# Shaping a minibinder against a Thermoprotei nitroreductase domain

A tryptophan on a helix marked the binding site of the target, a nitroreductase domain-containing protein from Thermoprotei. Around it lay a tyrosine, several basic side chains and a loop rich in lysine and proline. The binder was a 79-residue miniprotein. All structures and binding outcomes here were computed, and none was measured.

Target sequence: MCRWGCLYRLDVKEVIFSRASVRVFRPDPLPVDVVNEVLEAGVRAPIAGGVEKWFFVVVMSEGKRRKIHELLKEGHVIYATKVLKEPYPERSVRKWVQSMEAGMYYAPAYIAGYIDMREPRHREEYVDEERIFLHQTIATAFQNMILTAWSLGIGSVWLGVPLFMKEEFNKVLEPPEGLELAGILALGYPTDKPKPKPRKTLEQIVKYI

Starting binder, the initial working design: MREFDNMTEANREEAYEILKRFADAYESQSSEAYDLLQELKALAERVGDGEFAEFVDMVEFYFRYFDDDDDFLDFLFFN

## Helix 3 and the target's Y88 loop

The first design combined D57N and R64F in binder helix 3. D57 rested against target P89, while R64 hydrogen-bonded to target Y88 and, through its backbone, to target R23. Scored against the target, the variant showed a predicted loss in affinity and was dropped. N57 still met P89, but F64 only grazed target R23 and K197. A phenyl ring cannot replace arginine's hydrogen bond to Y88, a plausible cause, although neither substitution was tested alone.

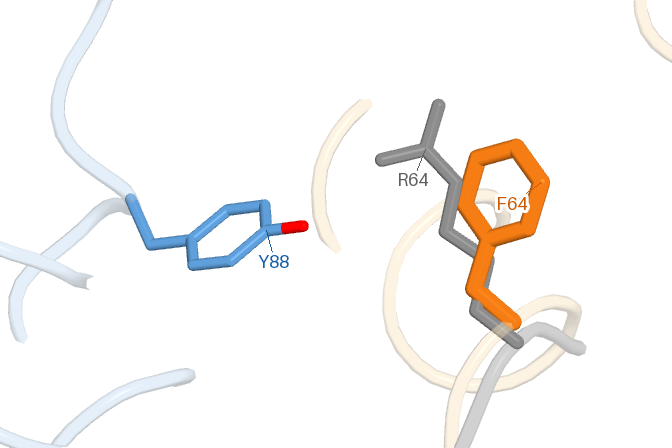
Binder R64F near target Y88, with the old side chain gray, the new one orange and the target residue blue. Here and below, any dashes link polar atoms that lie close in one sampled model; the text follows the consensus of the predictions, so the two can differ.

## Around the target's basic loops

Q29T changed a binder loop residue that lay against target K195. Introducing it brought no real shift in predicted binding, so Q29 stayed. The shorter threonine leaned on target P196 instead, apparently exchanging one modest contact for another.

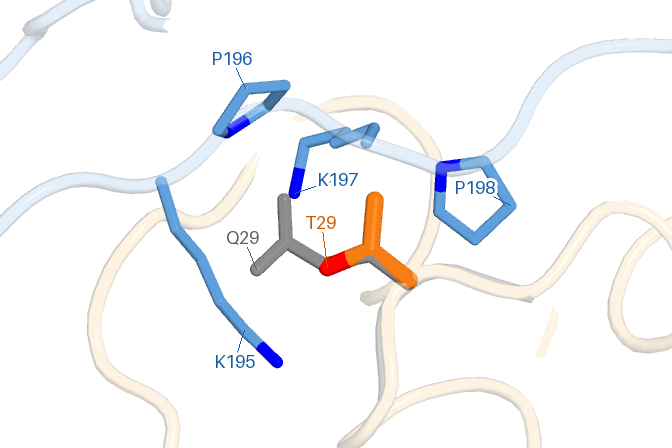
Binder Q29T beside target K195, P196, K197 and P198.

Y34K replaced a tyrosine of binder helix 2 that touched target K200. Benchmarked against the working design, it ranked about equally for predicted binding and was not kept. K34 lay along target R199 and K200 despite their like charges, suggesting that its hydrocarbon stem could stand in for the ring.

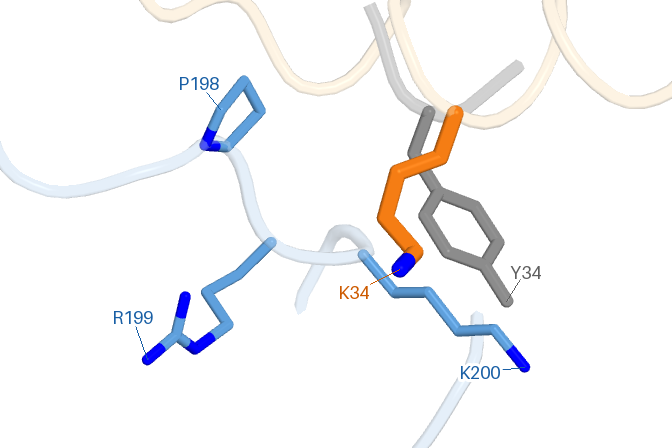
Binder Y34K with target P198, R199 and K200.

D67G removed a binder loop aspartate that formed a salt bridge with target R23. The binder carrying it roughly matched the working design in modelled binding, and D67 remained. Glycine made no lasting target contact. Binder E27 and Q29 let go of target K195, and a backbone hydrogen bond to target K197 passed from binder F66 to R64. The salt bridge seemed dispensable, perhaps because water competes well for exposed charges.

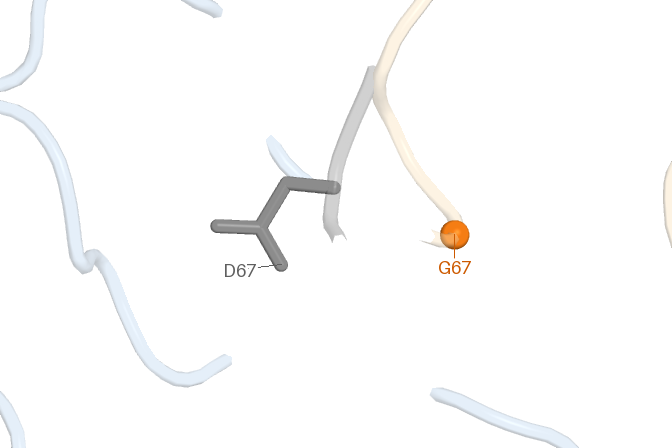
Binder D67G, with the old binder laid onto the new pose and no target residue close enough to draw.

## Helices 2 and 3 and the adjoining loop

Y34I was paired with Y65D. Binder Y34 touched target K200, while Y65, in helix 3, hydrogen-bonded to target Y88 and nestled against both Y88 and W96. The variant showed essentially no change in computed affinity and was set aside. I34 contacted target R199 and K200, and D65 kept the tyrosine's partners and hydrogen bond, which may explain the tolerance. Elsewhere, binder M58 and Y62 parted from target S92 and K95 respectively, and binder R64 lost its bond to Y88.

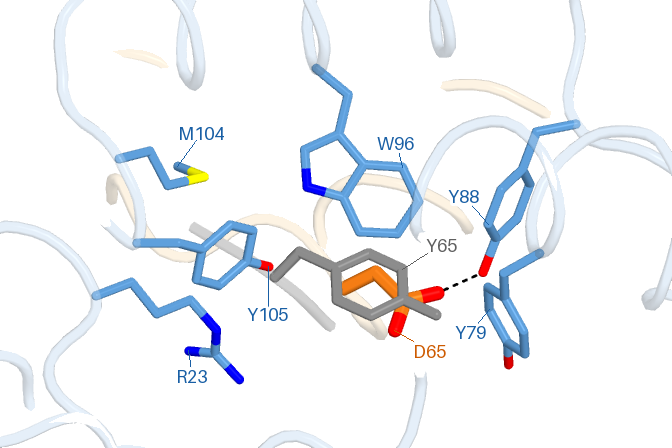
Binder Y65D among target residues including Y79, Y88 and W96.

M58H altered a helix 3 methionine lying against target R91 and S92. This substitution brought an improvement in predicted binding and entered the working design. Histidine preserved both contacts and added a hydrogen bond to S92, so a compact polar ring probably suited the serine hydroxyl better than methionine did. Binder E3 also gained a salt bridge to target R91, while binder D71 lost one to target K95.

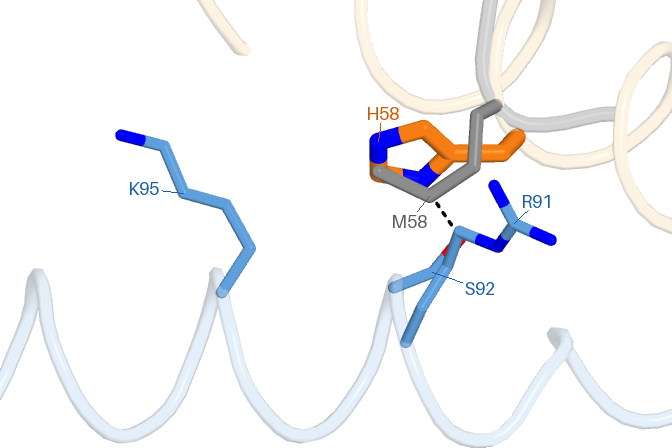
Binder M58H beside target R91, S92 and K95.

Y34I returned, now with E54D in helix 3. Binder Y34 rested on target K200, and E54 only brushed target P89. Against the working design, the pair ranked higher for predicted binding, and both were carried forward. I34 again reached target R199 and K200, while D54 settled against P89 and formed a salt bridge with target R91. Binder Y26 lost a hydrogen bond to target K197. The shorter acid may have placed its charge better, but the gain could only be assigned to the pair.

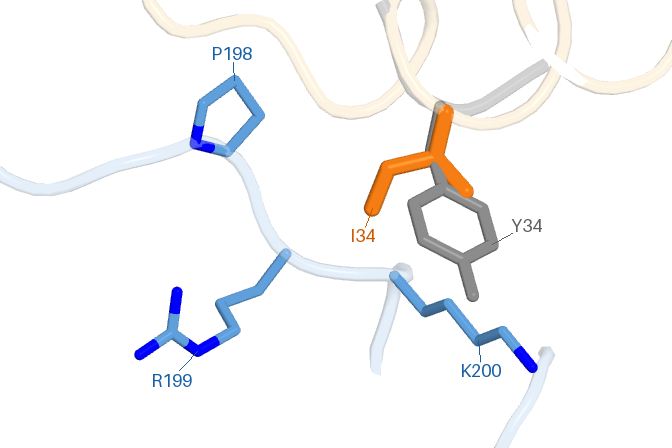
Binder Y34I with target P198, R199 and K200.

F66W enlarged a residue in the loop after binder helix 3. F66 sat among target K95, W96, S99 and M104, with a backbone hydrogen bond to target K197. This binder was predicted to underperform the working design, so F66 stayed. W66 kept the other contacts but lost W96, suggesting that the larger ring fitted the patch less well. Binder Y26 and D67 gained contacts elsewhere, while the salt bridges of binder E3 and D67 disappeared.

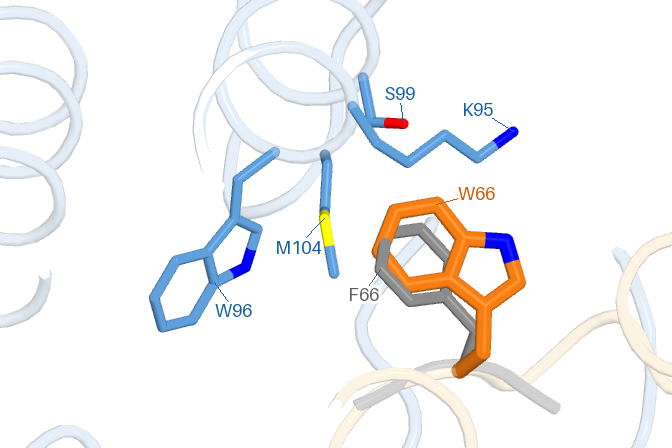
Binder F66W among target K95, W96, S99 and M104.

## The binder's N-terminal region and target R91

N6G, in a binder loop, came with I18L, in helix 1. Neither original residue had a steady hold on the target. Predicted binding stayed about level, and neither substitution was kept. The new residues also stood clear of the target, and the salt bridge from binder E3 to target R91 vanished without evident cost.

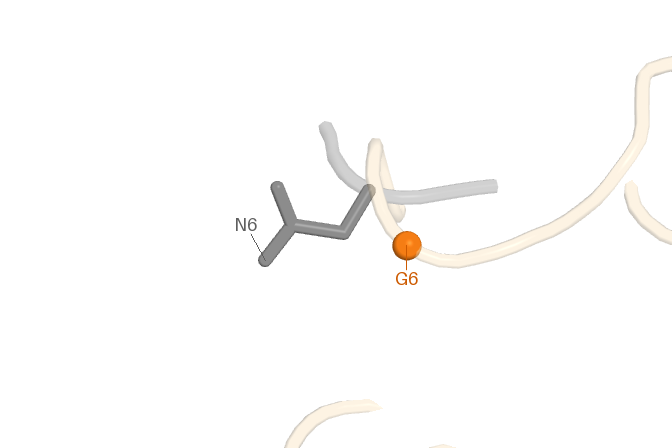
Binder N6G, with no target residue near enough to draw.

E3P replaced that same loop glutamate, which paired with target R91 in the working design. The variant showed no appreciable change in predicted affinity, and E3 was retained. Proline made no lasting target contact. Binder Y26 engaged target K197 and P198, while binder Q29 lost a hydrogen bond to target P196 and binder F63 left P198. Again the E3 salt bridge appeared to matter little.

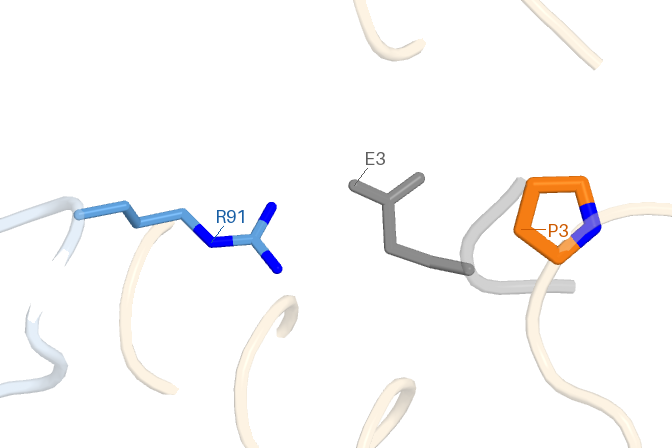
Binder E3P near target R91.

D35L and H58Y changed two hydrogen-bonding residues. Binder D35, in helix 2, bonded to target Q204, and H58 bonded to target S92 while resting on it and R91. Together the substitutions produced a decline in modelled binding and were discarded. L35 scarcely reached Q204, and Y58 touched target R91, S92 and K95 without the bond to serine. Binder D54 also slipped off target P89, among other shifts. Either lost hydrogen bond could have contributed, though the earlier M58H result pointed toward position 58.

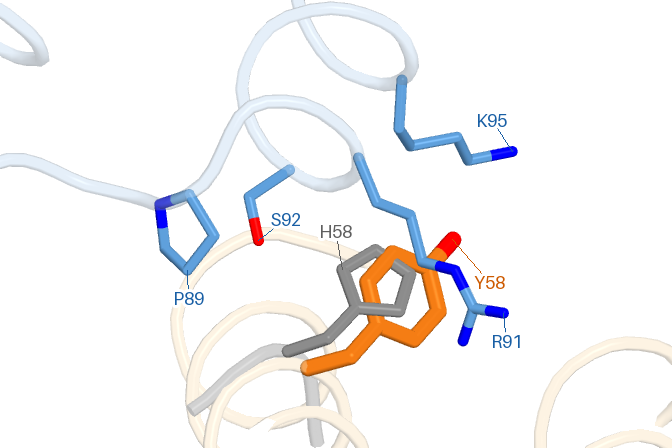
Binder H58Y with target P89, R91, S92 and K95.

## Behind the contact surface

A23L enlarged an alanine in binder helix 1 that had no stable target contact. Compared with the working design, it ranked higher for predicted binding and was adopted. Leucine did not engage the target either, but binder Y26 now hydrogen-bonded to target K197 and lay against P198, and binder E27 formed a salt bridge with target K195. The added bulk may have adjusted how helix 1 met this loop. The gain came despite lost hydrogen bonds from binder Q29 and D35 and a lost contact between binder F63 and target P198.

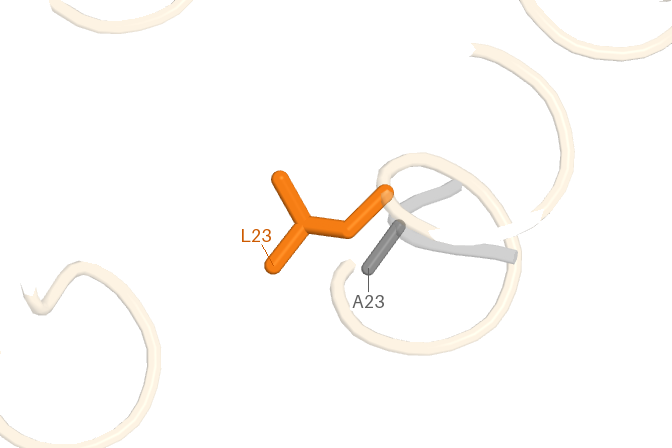
Binder A23L, with no target residue within drawing range.

D49S removed a charge from a binder loop position with no steady target partner. This binder about matched the working design in computed binding, so D49 stayed. Serine likewise found no partner, consistent with a position outside the interface.

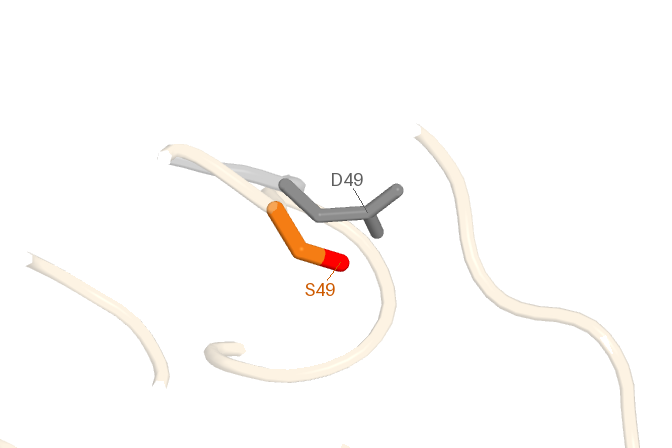
Binder D49S, with no target residue close enough to show.

## The aromatic patch at target Y88 and W96

M1G accompanied Y65E. Binder M1 made no lasting target contact, whereas Y65 lay against target Y88 and W96 and hydrogen-bonded to Y88. Predicted binding deteriorated, and the pair was rejected. E65 kept those contacts and added a backbone bond to target R23. However, binder Y26 and R64 lost hydrogen bonds, binder F66 left target K95, and binder D69 approached the like charge of target D192. These shifts may have mattered more than losing the ring, since aspartate had been tolerated at position 65 in another pairing. An effect of M1G could not be excluded.

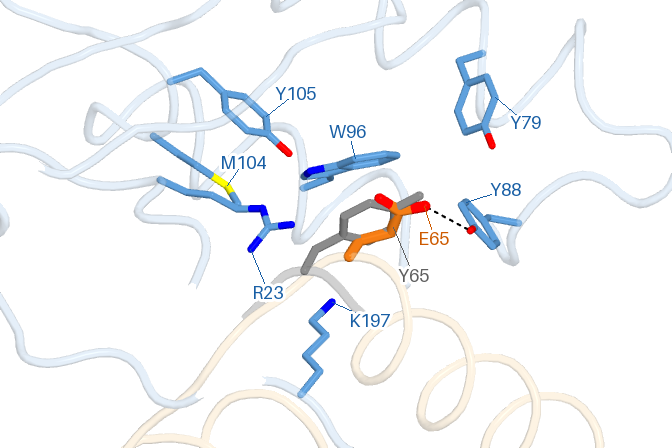
Binder Y65E among target residues including R23, Y88 and W96.

F66M put a flexible chain in place of the binder ring that touched target K95, W96, S99 and M104. The variant showed a loss in predicted affinity and was not kept. M66 only skimmed target S99, M104 and K197, and binder D67 drew away from target P194. Like tryptophan, methionine missed W96, suggesting that this patch needed phenylalanine's particular shape.

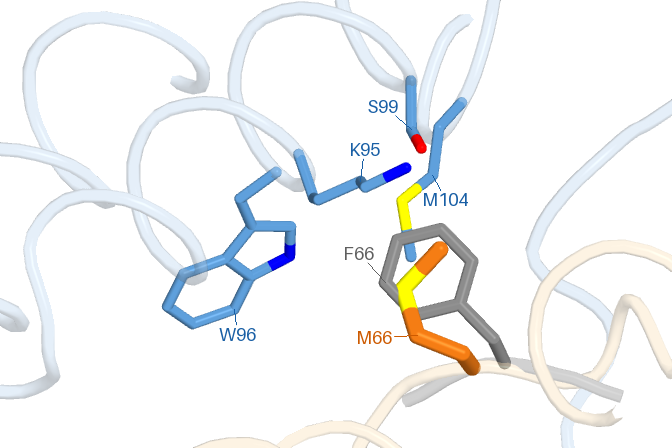
Binder F66M with target K95, W96, S99 and M104.

## The interface as a whole

The best design carried A23L, Y34I, E54D and M58H. It ranked far above the start for predicted binding, and its interface was modelled with confidence.

Final binder sequence: MREFDNMTEANREEAYEILKRFLDAYESQSSEAIDLLQELKALAERVGDGEFADFVDHVEFYFRYFDDDDDFLDFLFFN

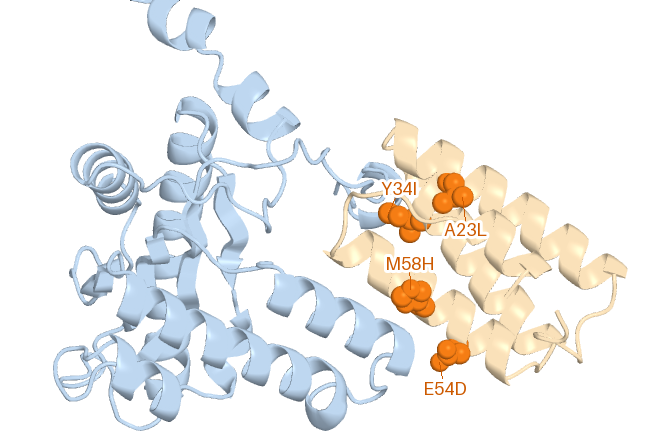
The final complex, with the target pale blue, the binder pale orange and side chains that differ from the start as orange spheres.

The predictions favored a binder that covered target Y88 and W96 with F61, Y65 and F66, with R64 hydrogen-bonding to Y88. Nearby, they favored histidine at binder position 58, bonding to target S92. A short acid at 54 facing target R91 was favored together with isoleucine at 34 along target P198 to K200. Leucine at binder position 23 appeared to help indirectly, with Y26 and E27 engaging the target's lysine-rich loop.

The predictions argued against a larger ring or a flexible chain at binder position 66. Less certainly, because each came in a pair, they disfavored tyrosine at 58, phenylalanine at 64 and glutamate at 65. The salt bridges from binder positions 3 and 67 appeared optional.